Nanobody mutations against a Clostridium DUF86 domain-containing protein

The starting design was a 126-residue nanobody (VHH), modelled against a helical face of a DUF86 domain-containing protein from Clostridium. All structures and outcomes were computed rather than measured, with each mutation judged by how the predicted interfaces compared. Residues are numbered sequentially along each chain, not by an antibody scheme.

Target sequence: MNEQFEALKSVKEYMVNLINGIERAVEYFQAGEERKACELISPITEGIQWMSEALMLTKNIHHQDITLQDMNEKLKEIVEAFENEDFILIADLFEYELKPILEDIQKNINKVVVS

Starting nanobody: QVQLVESGGGLVQAGDSLRLSCAASGRSLSNMAGGWFRQALGKEREFVAVISWDGSSTYYTDSVKGRFTISRDNAKNTVYLQMNSLKPEDTAVYYCARNPPSGRAAALDELFYVYWGQGTQVTVSS

Structure prediction before any mutation:
């Protein structure tokens, strides 16, 4: 129980960095700095994968199963857009699809992990 | 509340060695990577070194390879940076930082570090 709660505290803290990373990538796309934006895709994906694993291990506390499925579907769309070099679509998926999902997760985790 | 405190900085001469320590308190961070960054006066903060949570992987920026060694002692909740053959170019404020085990790409980028120390000054005179 305490280990699950500590894992959620780490998720709560890390999600601030994840969302900031996504915002930075969107800013780079909007500035035409597509190489810099694409360099953030790997660390964002790695962070989301870690977060998803931690949330699955603690799902009895927060019940985010459906939201995690939505997030995985958006990651697949982002990978496909990257393979097609559709940088406008990648930026839209980050800002209007992925970021809101993460913000919803963050809001719910913040309610569960009251400091 | 998690806090990181760096120690071991100071003024030394070129060619000398220093060992920086980064002690964490508040809770155990044995499941997190440990990193060192530095910021020279008038420059942006840059990556120096990282060690994975279990100590199995390390990575260094090119300018310090062969001279610096990162290590960790999870029983003491501490990460270390052994700095040998110091050069005036190594003069900077050194910051320790920790992040979850989120992968190698995230470990190199300061945006993905959750906890940061206050920094310790290292000055290398010629």

CDR3 made most of the interface. Binder P100 and P101 lay against target W50, and the backbone of binder R104, A105 and A106 hydrogen-bonded to target E46. Binder F112 sat among target Y14, L40, P43 and I44, while its neighbours L111 and Y113 made backbone hydrogen bonds to target N17. Binder V114 and Y115 met target E13, as did R27 from CDR1. This design was the first reference, the running best on which each mutation was made and against which it was compared.

Round 1. R27F replaced the CDR1 arginine that formed salt bridges with target E6 and E13 and a hydrogen bond to target S10. Predicted binding was far weaker, and R27 stayed. The variant could not be placed on the target with confidence. A phenyl ring offers neither charge nor hydrogen-bond donors, so it probably made a poor partner for this acidic patch.

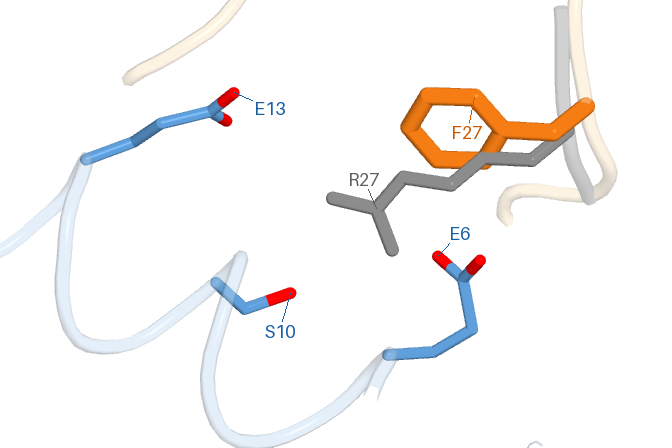
R27F beside target E6, S10 and E13, with the old side chain gray, the new one orange and target residues blue. Only one of the repeated predictions is pictured each time, with dashes for its possible hydrogen bonds; the discussion ignores those that don't recur across predictions.

Round 2. G103T put a branched side chain on a CDR3 glycine that only grazed target E46. The mutation was predicted to be very damaging and was dropped. T103 found no lasting contact, although binder R27 gained packing against target E6 and K9. The contacts did not explain the loss; the loop may have needed a backbone shape that glycine adopts more easily.

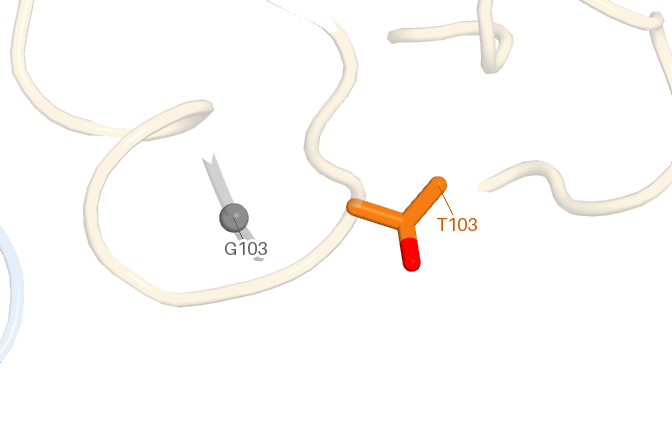
G103T, with the earlier binder superimposed on the new pose.

Round 3. A106F enlarged a CDR3 alanine that rested on target P43 and hydrogen-bonded through its backbone to target E46. The variant was predicted to bind far worse, so the reference stood. F106 merely brushed E46. Some packing appeared elsewhere, but binder P101 came off target W50 and binder A105 off target P43. The ring was probably too bulky for a place where the loop ran close to the helix.

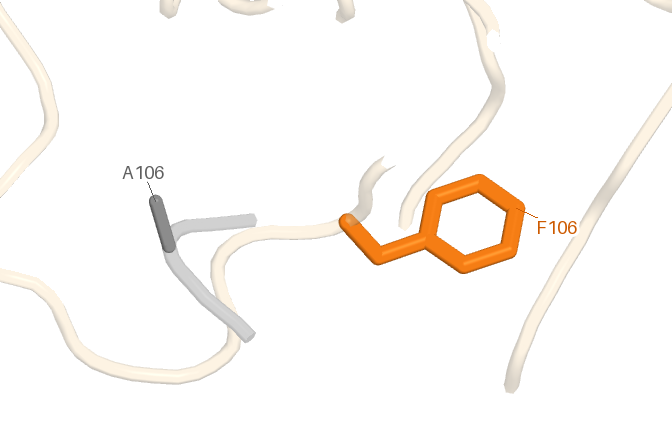
A106F, with the earlier binder overlaid on the new pose.

Round 4. Y113R changed a CDR3 tyrosine whose contact was a backbone hydrogen bond to target N17. It was predicted to impair binding severely and was not kept. R113 retained that bond, but binder L111 lost its own bond to N17, and binder A106 and V114 left target P43 and E13, respectively. Binder D109 and F112 gained some packing. These scattered shifts suggested that the tyrosine had helped to shape the loop.

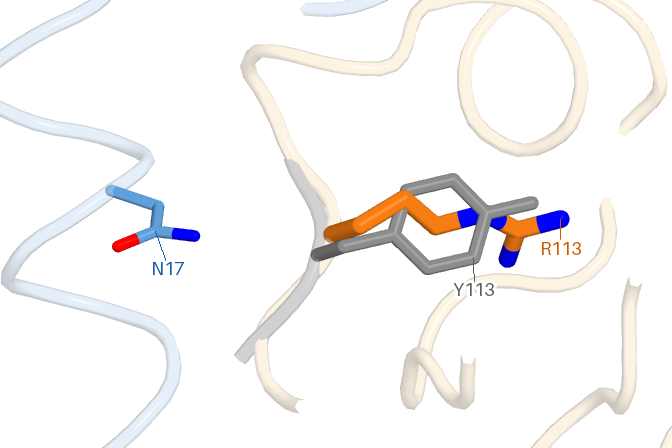
Y113R next to target N17.

Round 5. V114N placed a polar amide where the CDR3 valine packed against target E13 and Y14. Predicted binding was much weaker, and valine remained. N114 made only glancing contact with target E13, Y14 and N17. Asparagine is close to valine in size, so the likely cost was the loss of a nonpolar surface against the target's tyrosine ring.

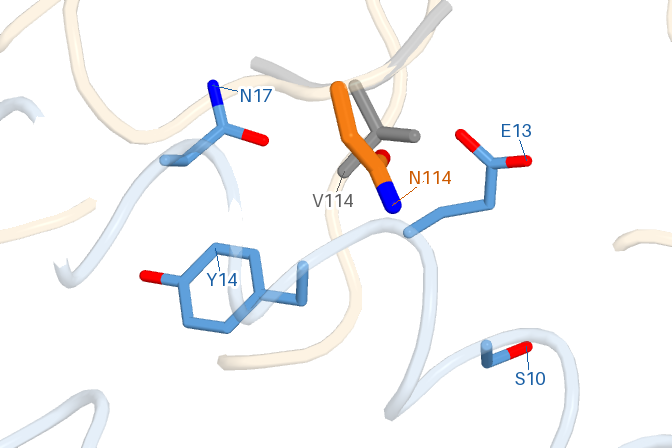
V114N with target S10, E13, Y14 and N17.

Round 6. V114K exchanged the same valine, lying on target E13 and Y14, for a long, positively charged side chain. This was predicted to be very harmful and was discarded. No reliable pose emerged. Although lysine could in principle pair with E13, both substitutions here pointed to a preference for compact, nonpolar packing.

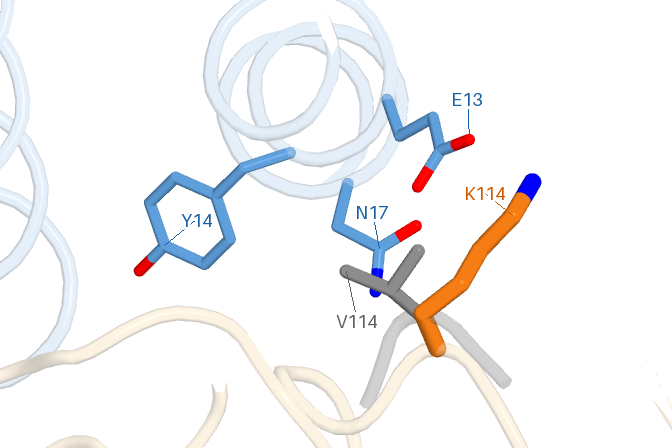
V114K with target E13, Y14 and N17.

Round 7. L111F introduced an aromatic ring at the CDR3 leucine whose backbone hydrogen-bonded to target N17. The variant was predicted to bind much worse, leaving the reference unchanged. F111 only skimmed target N17 and R24, and the hydrogen bond was gone. Accommodating the larger, stiffer side chain may have drawn the backbone away from the helix.

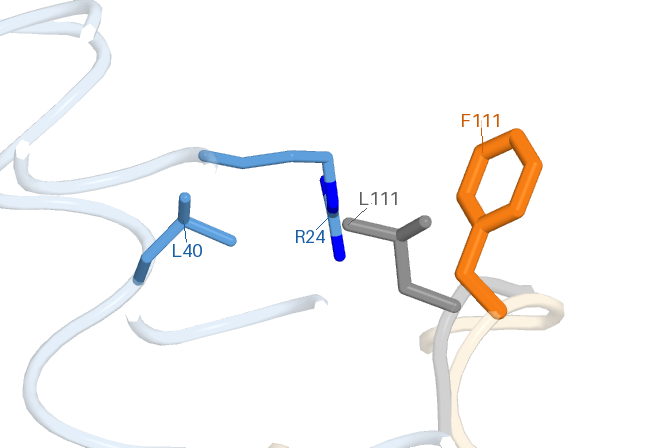
L111F near target R24 and L40.

Round 8. P101V replaced the CDR3 proline that leaned on target W50. The mutation was predicted to improve binding, and the variant became the reference. V101 kept W50 and also reached target Y14, E46 and G47, while binder F112 gained target G21. Having no side chain, G47 probably left a shallow hollow on its helix that a short, branched valine could fill.

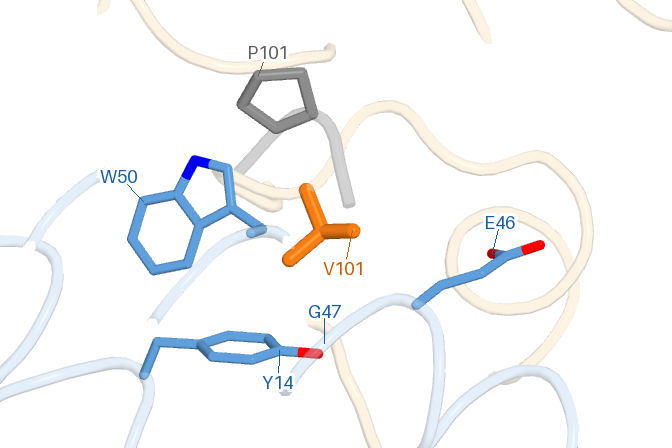
P101V among target Y14, E46, G47 and W50.

Round 9. A105L lengthened a CDR3 alanine that sat against target S42 and P43, with a backbone hydrogen bond to target E46. It was predicted to be strongly damaging, and alanine was retained. L105 held on to S42 and the bond but lost P43, and a new backbone hydrogen bond from binder P100 to target W50 did not compensate. There seemed to be room for only a small side chain.

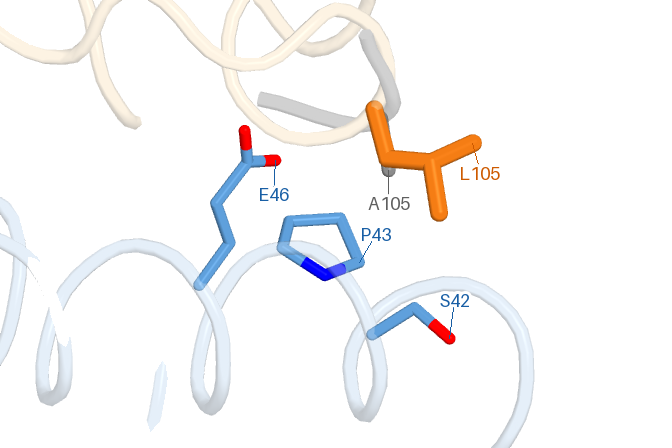
A105L against target S42, P43 and E46.

Round 10. V101G removed the valine side chain that contacted target Y14, E46, G47 and W50. Predicted binding was far weaker, so V101 stayed. G101 scarcely reached Y14 and W50, and binder F112 lost target G21, although the backbone of binder P100 gained a hydrogen bond to W50. Glycine presumably emptied the hollow and loosened the loop.

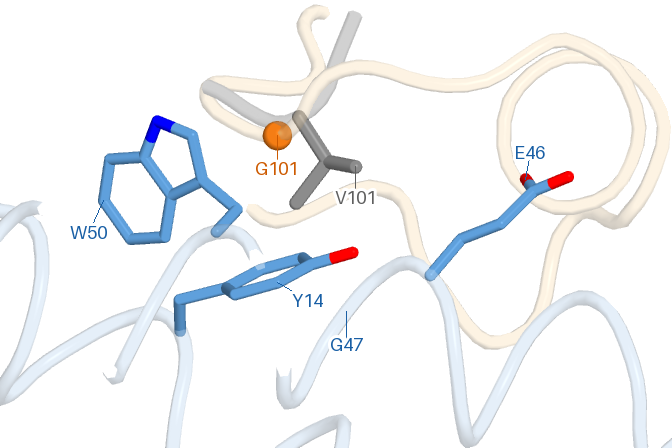
V101G among target Y14, E46, G47 and W50.

Round 11. Y115Q changed the CDR3 tyrosine that both packed against target E13 and hydrogen-bonded to it. The mutation was predicted to be tolerated, with about the same binding, and the reference kept tyrosine. Q115 preserved the hydrogen bond without the packing. This suggested that a donor for E13 mattered more here than the aromatic ring.

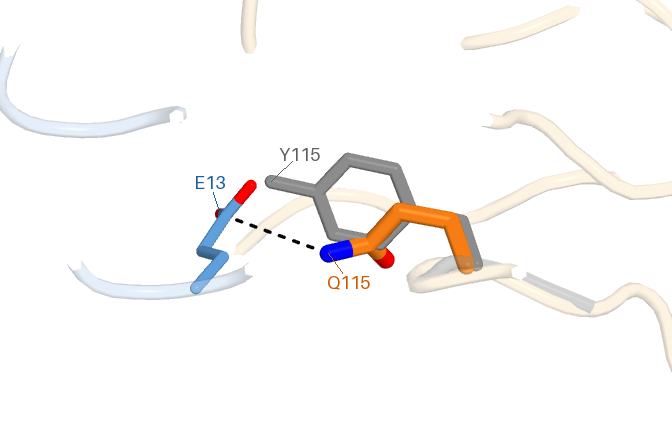
Y115Q beside target E13.

Round 12. V101I added one carbon to the valine nestled among target Y14, E46, G47 and W50. The variant was predicted to bind worse and was set aside. I101 still lay on Y14 and W50 but no longer on E46 or G47. Isoleucine was probably too long to seat in the hollow, leaving valine the closest fit of the residues compared there.

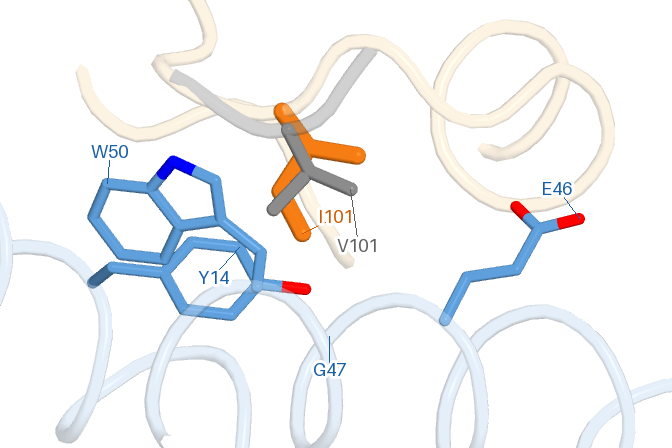
V101I among target Y14, E46, G47 and W50.

Round 13. P100H replaced the CDR3 proline that rested on target Y14 and W50. This was predicted to be advantageous, and H100 joined V101 in the reference. Histidine kept both aromatic partners, added packing against target S10 and hydrogen-bonded to target E13. In exchange, packing was lost between binder V101 and target G47, binder V114 and target Y14, and binder Y115 and target E13. A ring that could both lie against aromatics and donate a hydrogen bond apparently outweighed those losses.

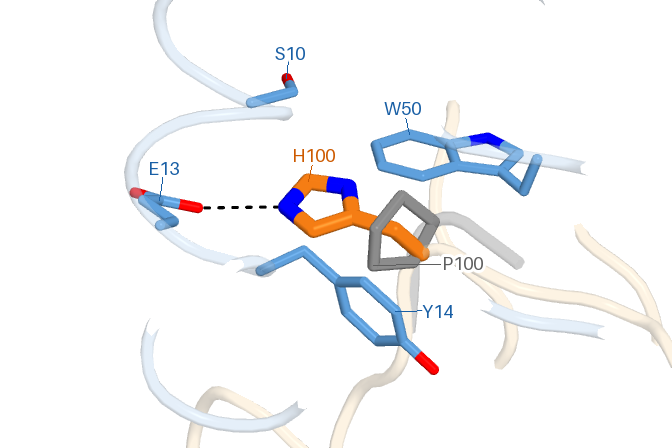
P100H with target S10, E13, Y14 and W50.

Round 14. E110D shortened a CDR3 glutamate that had no consistent contact with the target. The change was predicted to be harmless but brought no clear gain, and it was not carried forward. D110 likewise stayed out of the interface. With the charge preserved and no partner to lose, the difference in length probably mattered little.

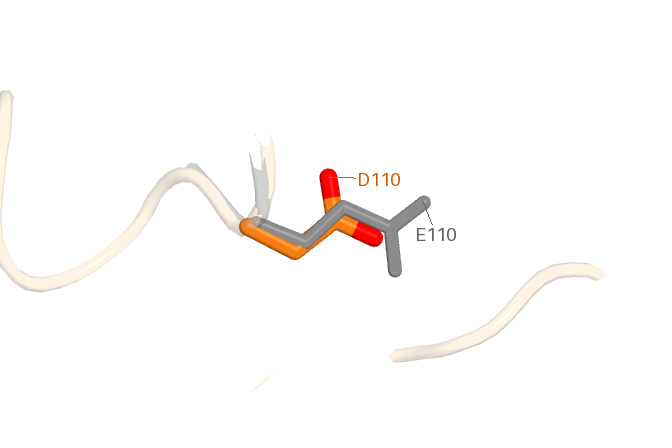
E110D in the binder's CDR3.

Round 15. D109F put an aromatic ring in place of a CDR3 aspartate that lightly touched target L40 and P43. Predicted binding was stronger, and F109 entered the reference. It packed against target E39, L40 and P43, while binder F112 gave up a contact with target L18. The ring likely covered a nonpolar patch that aspartate suited poorly, and removing a negative charge near E39 may also have helped.

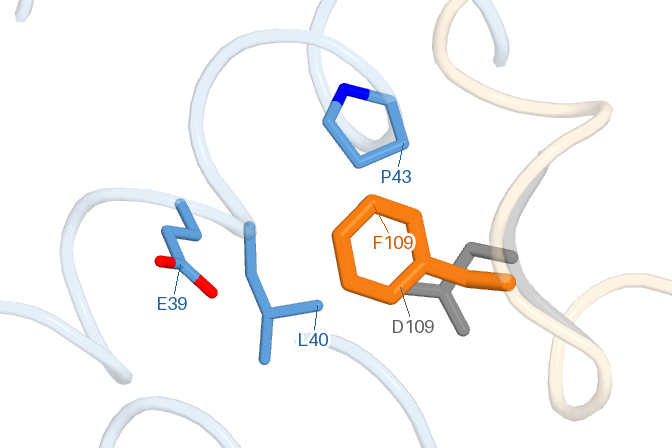
D109F against target E39, L40 and P43.

Round 16. L111F was made again, now alongside H100, V101 and F109. In this reference the leucine lay against target N20, G21 and R24, besides making its backbone hydrogen bond to target N17. The mutation was predicted to impair binding, and leucine stayed. This time F111 kept the bond, along with G21 and R24, and traded N20 for target L40; binder F112 regained target L18. The contacts gave no clear cause, but both backgrounds suggested that leucine's shape fitted better than a flat ring.

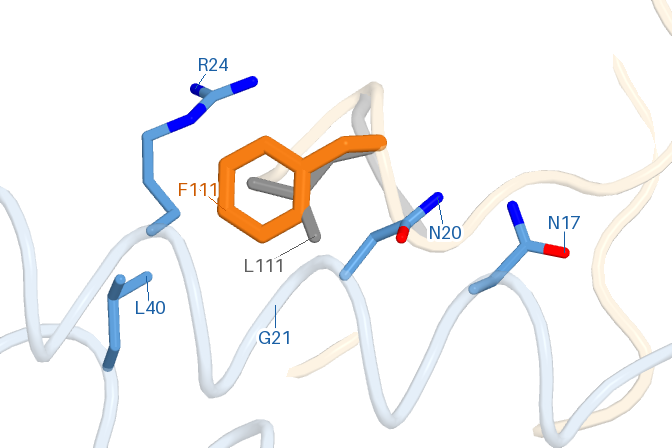
L111F with target N17, N20, G21, R24 and L40.

Round 17. F112I substituted a smaller hydrophobic residue for the CDR3 phenylalanine lodged among target Y14, G21, P43 and I44. It was predicted to be highly damaging, and F112 was retained. The variant had no dependable pose from which to read contacts. The broad ring probably bridged the two helical stretches in a way that isoleucine could not, so hydrophobicity alone seemed insufficient.

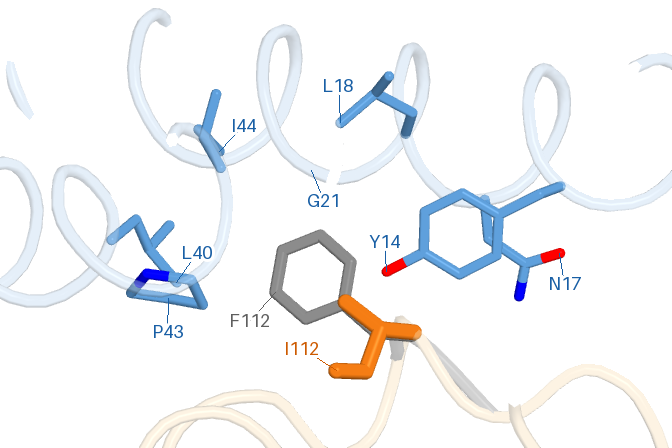
F112I, with the variant overlaid on the earlier design's pose, among target Y14, N17, L18, G21, L40, P43 and I44.

Round 18. A105S added a hydroxyl to the alanine that contacted target S42 and P43 and bonded through its backbone to target E46. Predicted binding was about the same, and the reference kept alanine. S105 preserved those contacts, packed against E46 and added hydrogen bonds to S42 and E46. Serine seemed small enough to fit where leucine had not, but its new bonds may only have repaid the cost of taking the hydroxyl out of water.

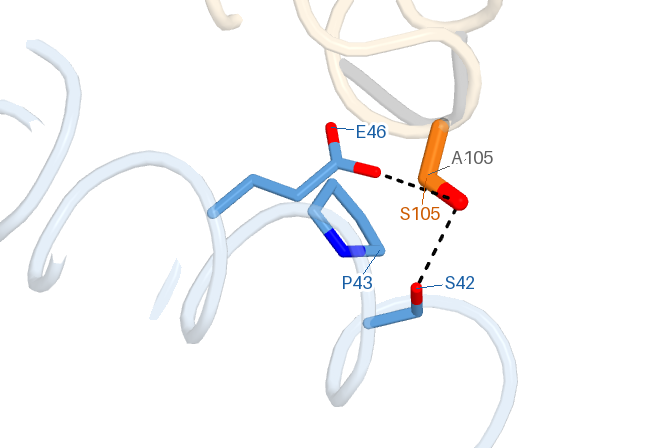
A105S against target S42, P43 and E46.

The best design overall carried P100H, P101V and D109F. It was predicted to bind far better than the starting nanobody, and its interface was modelled with confidence.

Final nanobody: QVQLVESGGGLVQAGDSLRLSCAASGRSLSNMAGGWFRQALGKEREFVAVISWDGSSTYYTDSVKGRFTISRDNAKNTVYLQMNSLKPEDTAVYYCARNHVSGRAAALFELFYVYWGQGTQVTVSS

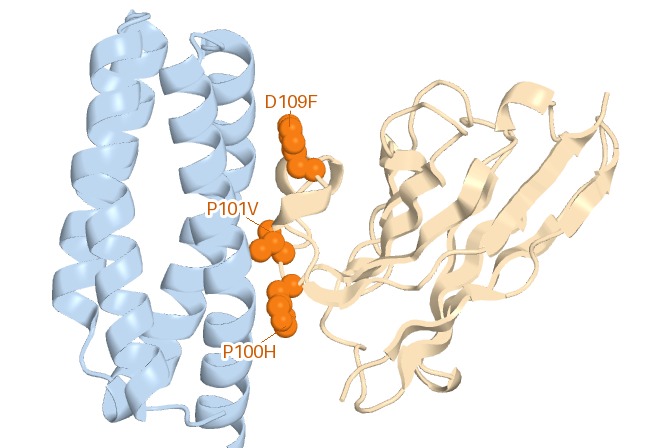
The whole final complex, with the target pale blue, the binder pale orange and the side chains changed by P100H, P101V and D109F as orange spheres.

Against this target, the predictions favored a CDR3 that covered the nonpolar surface of the helices with closely fitted side chains. On the binder, that meant phenylalanine at 112 against target Y14, G21, P43 and I44, another at 109 over target E39, L40 and P43, and leucine at 111 along target N20, G21 and R24. Target Y14 and W50 were best served by valine at binder position 101 and histidine at 100, with a nonpolar valine nearby at 114.

Around that core, the predictions favored keeping the polar contacts. Target E13 took a salt bridge from binder R27 and hydrogen bonds from binder H100 and Y115, with glutamine a workable substitute at 115. Target N17 and E46 held the CDR3 backbone, which appeared to depend on glycine at binder position 103, small residues at 105 and 106, and tyrosine at 113. The binder changes to avoid, as modelled, were bulk at 103, 105 or 106, phenylalanine at 27 or 111, arginine at 113, a polar or charged residue at 114, shrinking or lengthening V101, and removing the ring at 112.